User: The binder covers one face of the target's β-sheet: mostly strands, where greasy side chains alternate with charged ones and histidines, plus a loop at the edge carrying a methionine, a proline and a lysine. The target is a VOC domain-containing protein from Chitinophagaceae, and the binder is a 78-residue minibinder.
Target: MGTNAAFAPVLAIKVLAPAVEFYKKAFGAEEVLIVKNEDGSIHVAELTFQGMVFHLHQEMPGPGKERAPETVAGTTVDVGVFLDDPDSLMDKALAAGARLLSAMKDYEYGYRQGSFEDPFGHHWTLQKKLANAWTGVIGPDGQKVG
Starting binder: MRLEVEVENDNDEEVEVEAELIDDGILRVLLDFGDSIFDFYQPPSGPAELLDSPHSFTVENKDGKKVKITFTLVEEER

This is the structural model for those sequences.
Amino acid sequence: MGTNAAFAPVLAIKVLAPAVEFYKKAFGAEEVLIVKNEDGSIHVAELTFQGMVFHLHQEMPGPGKERAPETVAGTTVDVGVFLDDPDSLMDKALAAGARLLSAMKDYEYGYRQGSFEDPFGHHWTLQKKLANAWTGVIGPDGQKVG
Amino acid sequence: MRLEVEVENDNDEEVEVEAELIDDGILRVLLDFGDSIFDFYQPPSGPAELLDSPHSFTVENKDGKKVKITFTLVEEER
Repeated sequence: MGTNAAFAPVLAIKVLAPAVEFYKKAFGAEEVLIVKNEDGSIHVAELTFQGMVFHLHQEMPGPGKERAPETVAGTTVDVGVFLDDPDSLMDKALAAGARLLSAMKDYEYGYRQGSFEDPFGHHWTLQKKLANAWTGVIGPDGQKVG
Repeated sequence: MRLEVEVENDNDEEVEVEAELIDDGILRVLLDFGDSIFDFYQPPSGPAELLDSPHSFTVENKDGKKVKITFTLVEEER
């Protein structure tokens, strides 16, 4: 079912070595492939996390290139991650230097959710579907009535 | 323009590299190394840099095995 298509984001970052260490600590990610420039700096890192692949790419100058969040003073993408234990990942990310954006909470739409900005400026939202999602009636003020 | 690719592979595994220069001067590399296939986009600063000198990368897989790939962009005559 999901085996025919998958997302594999590429995150632009200025200096990759600290980023590889961050994602290993926070996500428990593993290195699959490291591509190095002639000077030994990391150009590309392919990482896996619980069977998901994502890439880190050294920010390169020029038109048409993805820019690091630091370069554009922001980001236009929030990477959503659905996982069984988002709280543990949040704790590890904050301990490794991420900045909290939204604390882990249970929401009425049936998810436990929180978000952080990693030290490189990329945004992550962690989500877990709740087994006992809300099924009651919403009153006119948006509050659960049952 | 013609893209020349040199692979230095001292491992037992076969290595296959496909590379092409895309319209905006982005070098796309498809690497088949061992049982892994990787697809990444690379130039250091654009096609002008490839014309001036060979450009090399060292690729290391999860088993610690390394290959060196060198790209050269040359002008074709006629």
What holds the two together at the start, and how far can the answers be trusted?

Reply: Poses and rankings alike are computed, taken from a model's own scoring of the interface, and nothing here has been measured. In the starting model, the binder's fifth strand lies along a target strand: Thr58 and Glu60 pair backbone to backbone with target Lys36 and Ile34, and Val59 sits against target Leu33 and Val35. On the binder's fourth strand, Phe38 and Phe40 cover target Leu33, Val35 and Val44, while Tyr41 makes a backbone hydrogen bond to target His57. This design is the first incumbent.

User: Start with P44A+E60G. Pro44 is in the loop after strand 4, and Glu60 is near the end of strand 5. What happens?

Reply: The pair ranks worse, so the incumbent stays. Pro44 only grazes target Pro61, but Glu60 has that backbone pairing with target Ile34. In the variant, neither new residue is placed with confidence. Glycine's flexibility may loosen the strand edge, though the two edits can't be judged separately.

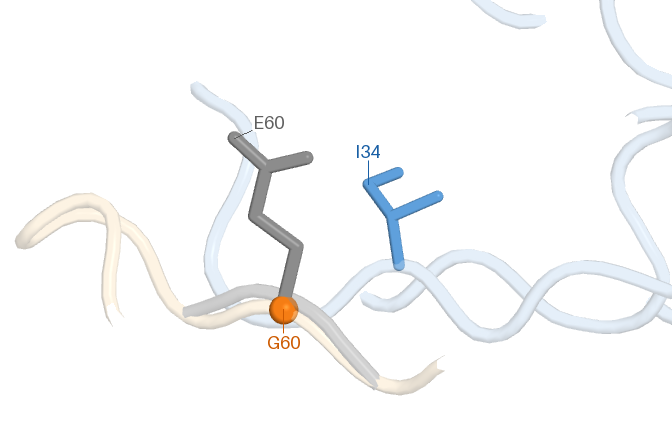
Close-up of E60G beside target Ile34, with the old side chain in gray, the new one in orange and the target in blue. Throughout, dashed lines are the polar contacts of just the one model drawn; the description keeps to bonds found in a majority of the models.

User: What about P43N, in the same loop?

Reply: It makes no real difference to the ranking, and the incumbent is kept. Pro43 rests on target Lys65; Asn43 has only a light touch on target Met60, and Tyr41's backbone bond to target His57 drops out of the model. The contacts look poorer, yet the ranking doesn't follow them, and nothing in the pose says why.

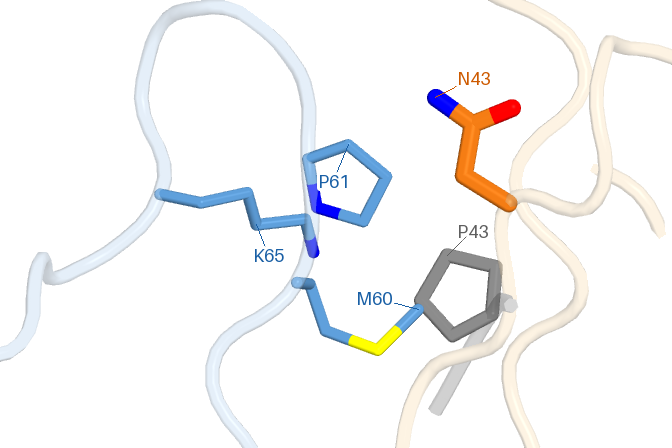
Close-up of P43N, with target Met60, Pro61 and Lys65 drawn.

User: Back to position 60, this time alone: E60M?

Reply: E60M is a poorer predicted binder, and the incumbent holds. Glu60 pairs with target Ile34 through its backbone, whereas Met60 on the binder can't be placed reliably and the pairing is gone. Since the side chain wasn't making that bond, the contacts show what is lost but not why methionine loses it.

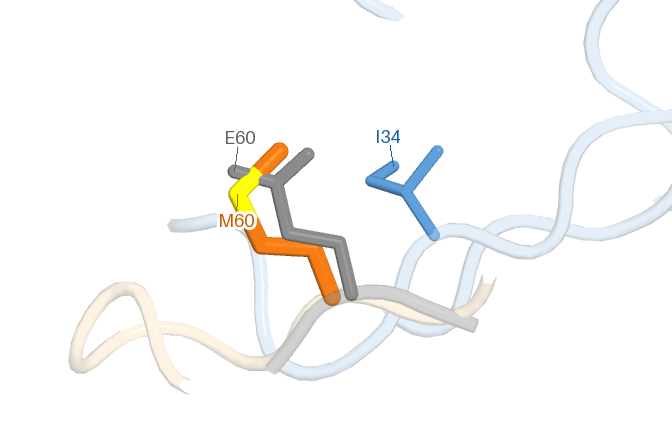
Close-up of E60M, with target Ile34 drawn.

User: And S45K, further along the loop?

Reply: This one ranks better, and S45K becomes part of the incumbent. Ser45 only brushes target Pro61, and Lys45 has no lasting contact with the target at all. The gains appear elsewhere: Phe33 now covers target Leu33, Ser36 hydrogen-bonds to target Glu46, and Phe40 reaches target His43. How a loop lysine would bring that about isn't visible in the contacts.

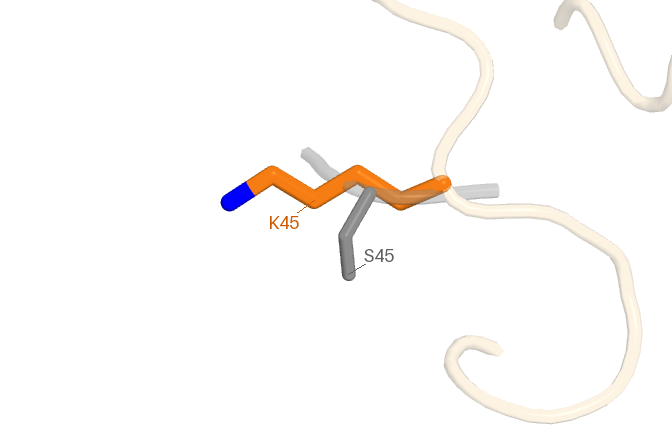
Close-up of S45K, the old binder laid onto the new pose; no target residue lies close enough to be drawn.

User: On the S45K background, try H55E, at the start of strand 5.

Reply: Predicted affinity decreases, so the edit is dropped. His55 sits at the fringe of target Glu38, and Glu55 sits in the same place. Putting a negative charge near another is a plausible cost. Leu31 of the binder also loses its packing on target Leu33.

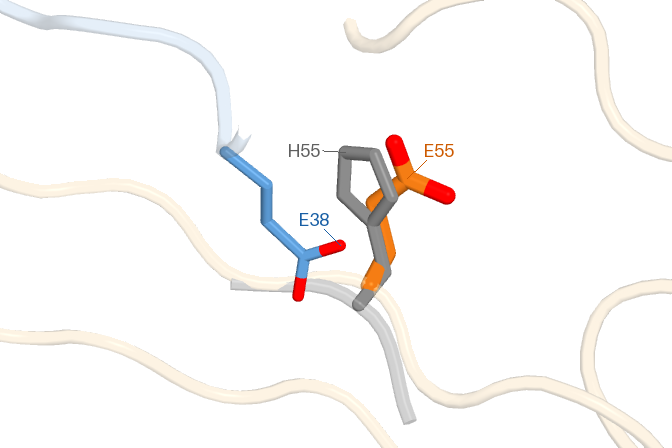
Close-up of H55E, with target Glu38 drawn.

User: F57K, then? That is two residues on in the same strand.

Reply: The calculation disfavors it, and the incumbent is unchanged. Phe57 lies on target Val35 and His43. Lys57 still reaches both and even adds a hydrogen bond to target Asn37, but Phe33 loses its hold on target Leu33. A likely reason is that a charged chain is a poor match for greasy Val35, and the extra hydrogen bond doesn't make up for it.

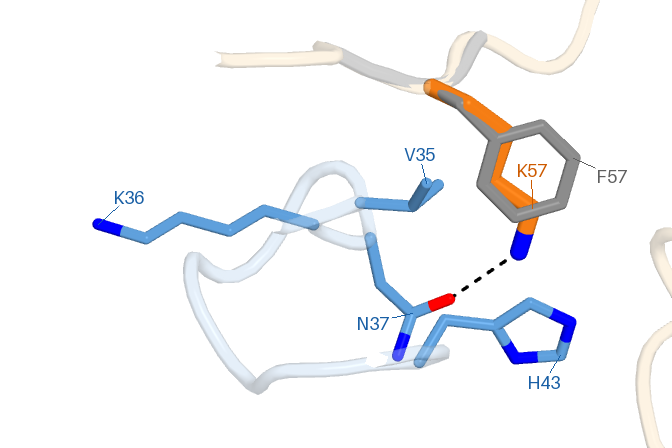
Close-up of F57K, with target Val35, Lys36, Asn37 and His43 drawn.

User: Next is F33Y+Q42T. Residue 33 is in strand 3 and residue 42 at the end of strand 4.

Reply: The double edit is predicted to bind better, and both changes carry forward. Tyr33 keeps the packing on target Leu33 that Phe33 had. Gln42 makes loose contact with target Asn37, His43 and Met60; the smaller Thr42 keeps only the last two. Perhaps tyrosine's hydroxyl suits the edge of the interface, but no variant separates the two edits, so the credit stays shared.

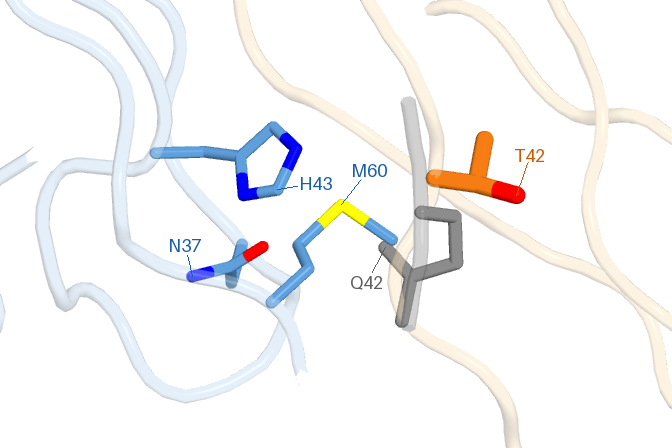
Close-up of Q42T, with target Asn37, His43 and Met60 drawn.

User: With those in place, what does S36G do, at the start of strand 4?

Reply: It ranks far worse, and Ser36 stays. Ser36 hydrogen-bonds to target Glu46. Gly36 has no side chain to do so, and is left with glancing contact to target Val32, Leu33 and Glu46. The lost bond to a charged partner is the likeliest cause.

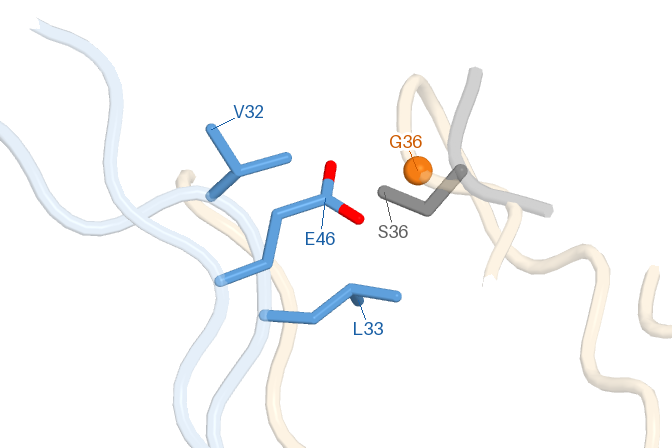
Close-up of S36G, with target Val32, Leu33 and Glu46 drawn.

User: F38L, in the middle of strand 4?

Reply: The ranking barely moves, and Phe38 is retained. Phe38 covers target Leu33, Val44, Glu46 and His55; Leu38 gives up Val44 and keeps the other three. Both side chains are greasy and bulky, which probably explains why the swap is tolerated.

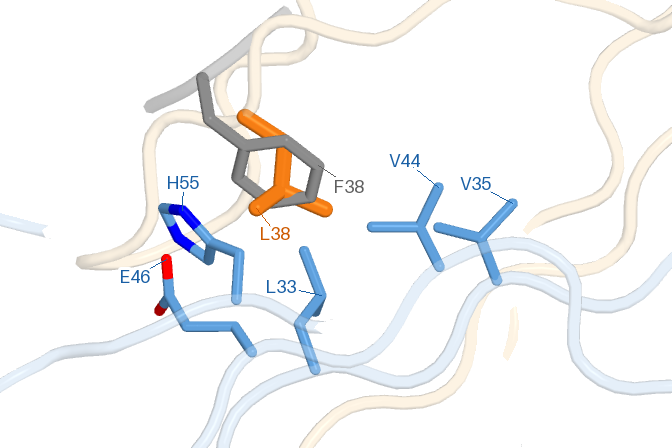
Close-up of F38L, with target Leu33, Val35, Val44, Glu46 and His55 drawn.

User: What if two positions get large aromatics, S36Y+T58F?

Reply: That combination is a worse predicted binder, and the incumbent stands. Tyr36 packs on target Leu33 but gives up Ser36's hydrogen bond to target Glu46. Phe58 keeps the backbone pairing with target Lys36 and adds contact with target Glu38. Around them, contacts reshuffle: Phe38 gains target Val35 but loses Val44 and Glu46, Tyr41 packs on target His57, and Tyr33 comes off target Leu33. Losing the bond to Glu46 fits the S36G result, but the share owed to T58F is unknown.

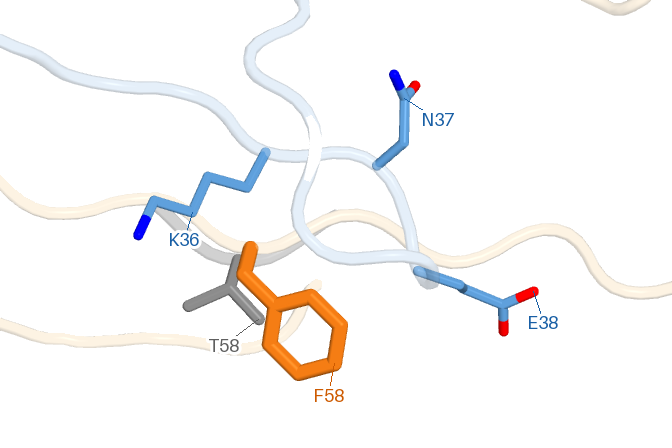
Close-up of T58F, with target Lys36, Asn37 and Glu38 drawn.

User: Tyr41 sits near the end of strand 4. How does Y41Q fare?

Reply: Predicted affinity drops sharply, so Tyr41 remains. Oddly, the listed contacts survive: Gln41 keeps the backbone hydrogen bonds to target His43 and His57 and still packs on target Lys65. What has gone is the aromatic ring, and its broad surface may be what matters here.

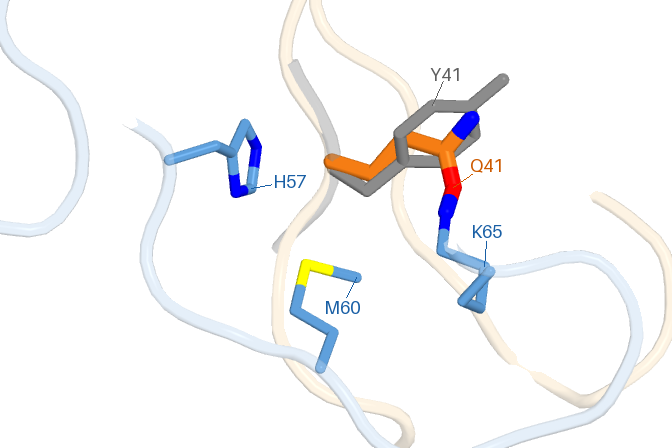
Close-up of Y41Q, with target His57, Met60 and Lys65 drawn.

User: And P43S+S56N, one in the loop and one in strand 5?

Reply: No meaningful change, and neither edit is adopted. Pro43, which now leans on target His43, becomes a Ser43 that only skims target Met60. At position 56, serine's backbone bond to target Glu38 gives way to one from the asparagine side chain, with the packing kept. Both residues are small and polar, which may be why Glu38 accepts either.

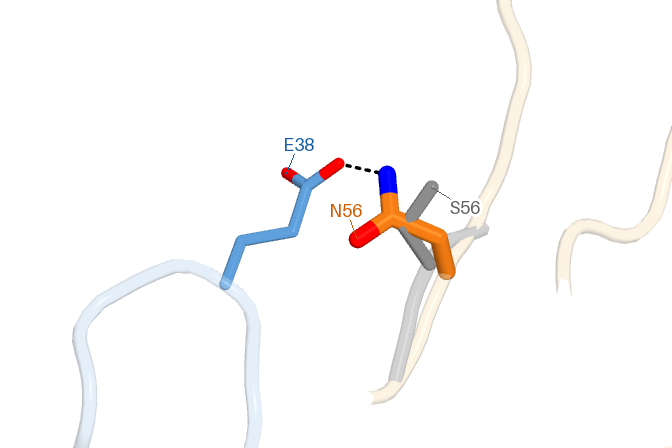
Close-up of S56N, with target Glu38 drawn.

User: Position 60 again: E60Y?

Reply: It ranks level with the incumbent, which is kept. Tyr60 preserves the backbone pairing with target Ile34 and also lies on target Lys36. Unlike the glycine and methionine versions, this one holds its place in the strand, so the pairing seems to matter more than the charge of the side chain.

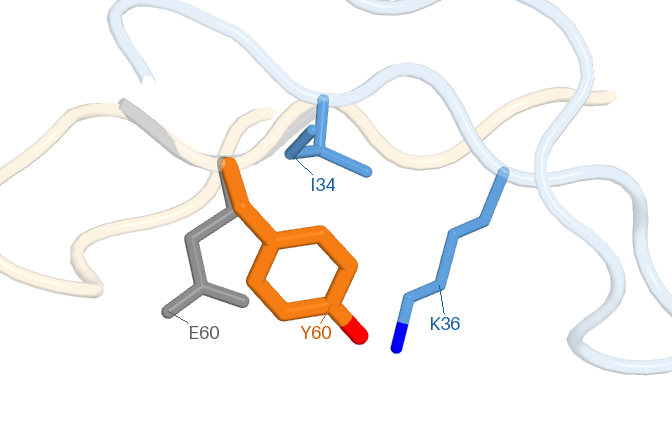
Close-up of E60Y, with target Ile34 and Lys36 drawn.

User: Would Y41P behave any differently from the glutamine?

Reply: No, it also ranks far worse, and Tyr41 stays. Here the model can't place Pro41 with confidence, and the backbone bonds to target His43 and His57 go, along with the packing on target Lys65. Proline fits poorly within a β-strand, so it probably disturbs the backbone as well as removing the ring.

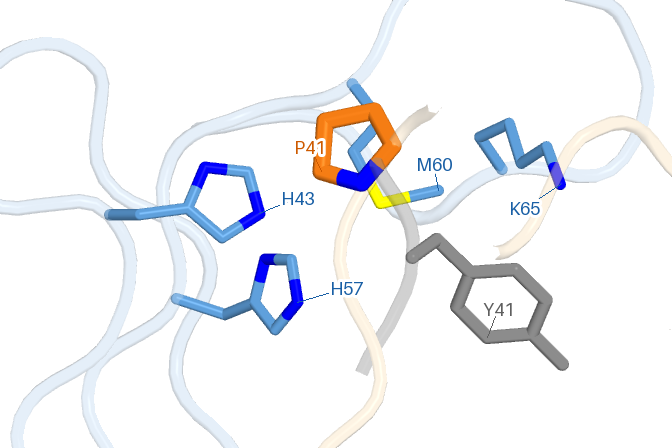
Close-up of Y41P, with target His43, His57, Met60 and Lys65 drawn.

User: Then D23M+Y41A, where Asp23 is in strand 2?

Reply: This is much the poorer predicted binder, and the incumbent is untouched. Residue 23 has no lasting target contact before or after. Ala41 keeps the backbone bond to target His43 but loses the one to His57 and the packing on Lys65, and Phe38 comes away from target Glu46. Alanine's small size fits the pattern at position 41, although D23M can't be formally cleared.

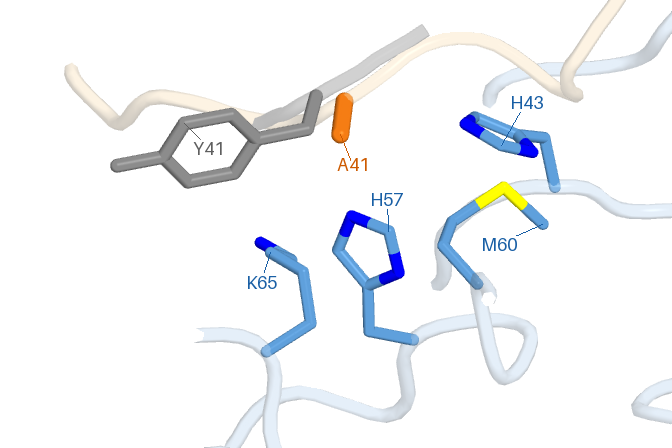
Close-up of Y41A, with target His43, His57, Met60 and Lys65 drawn.

User: What about Y33S, in strand 3?

Reply: The calculation strongly disfavors it, and Tyr33 is kept. Tyr33 packs on target Leu33; Ser33 reaches nothing steadily. The damage spreads, too: Ser36 loses target Glu46, Phe38 loses His55, and Tyr41 loses its backbone bond to His43. Serine is probably too small and polar to cover Leu33.

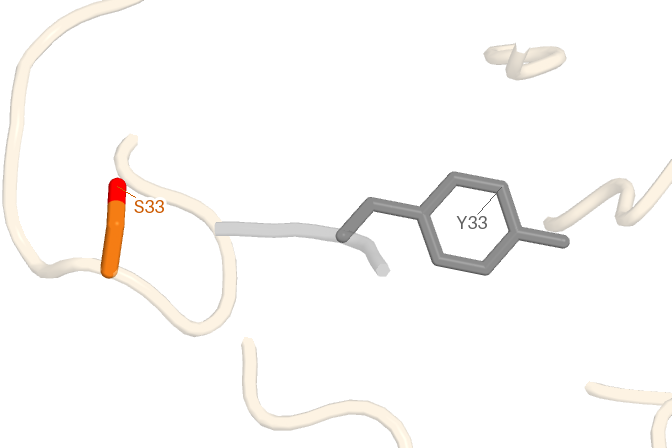
Close-up of Y33S, the old binder laid onto the new pose; no target residue lies close enough to be drawn.

User: S56D would put an acid beside target Glu38. Does that hurt?

Reply: Not noticeably: it ranks about the same, and Ser56 remains. Asp56 pairs with Glu38 backbone to backbone and still packs on it, though the two negative charges sit close together. The retained pairing may offset the repulsion. It is also a caution against leaning too hard on charge to explain H55E.

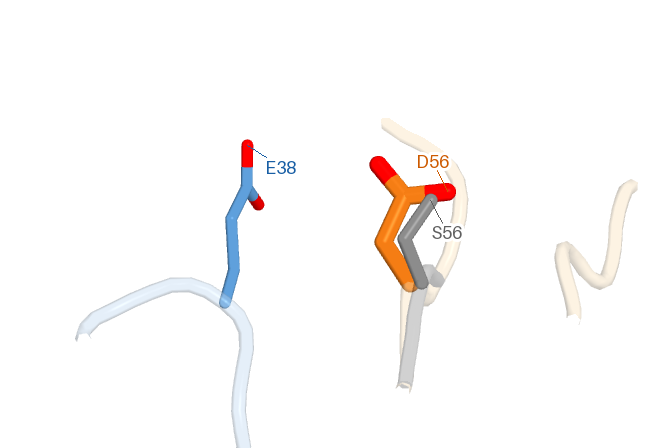
Close-up of S56D, with target Glu38 drawn.

User: And F57L, where lysine was tried before?

Reply: F57L is predicted to bind better, and it joins the incumbent. Phe57 spans target Val35, Asn37 and His43, while Leu57 keeps only Val35. Meanwhile Ile26, on strand 3, picks up packing on target Met60. A compact greasy side chain seems to suit Val35 better than either the ring or the charged lysine, even with fewer contacts of its own.

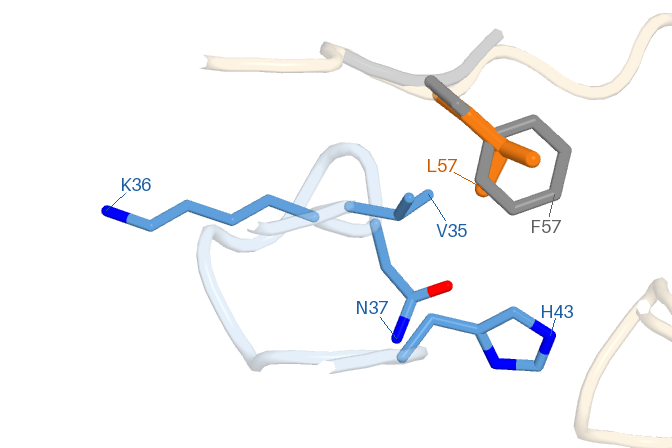
Close-up of F57L, with target Val35, Lys36, Asn37 and His43 drawn.

User: Where does that leave the design overall?

Reply: The best design is the start plus S45K, F33Y, Q42T and F57L, and it ranks far better than the start, with a confidently predicted interface.
Final binder: MRLEVEVENDNDEEVEVEAELIDDGILRVLLDYGDSIFDFYTPPKGPAELLDSPHSLTVENKDGKKVKITFTLVEEER

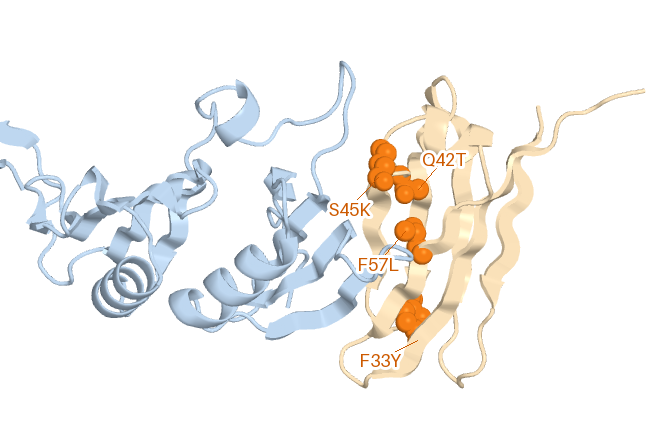
The whole final complex, target in pale blue and binder in pale orange, with the side chains that differ from the start shown as orange spheres.

User: So what does this target want from a binder?

Reply: The predictions favor an aromatic at position 41 above all: glutamine and proline each rank far worse, as does alanine alongside D23M. Position 33 wants a ring over target Leu33; tyrosine serves, serine fails, and whether tyrosine beats phenylalanine is unsettled because F33Y came with Q42T. Position 36 wants a small side chain that can hydrogen-bond to target Glu46. Glycine is strongly disfavored there, and tyrosine did poorly, though only in company with T58F.

Over target Val35, position 57 favors leucine, then phenylalanine, with lysine behind. Position 38 needs greasy bulk, and phenylalanine or leucine will do. At position 60, what counts is keeping the backbone pairing with target Ile34: glutamate and tyrosine manage it, methionine doesn't, and glycine is suspect. Position 56 is forgiving beside target Glu38, taking serine or aspartate, and apparently asparagine, while glutamate at 55 is best avoided.

The loop is less demanding. Position 43 tolerates asparagine and probably serine, and lysine at 45 helps for reasons the contacts don't reveal. That is a useful warning in itself: contacts listed for one residue can miss what an edit does to the rest of the interface.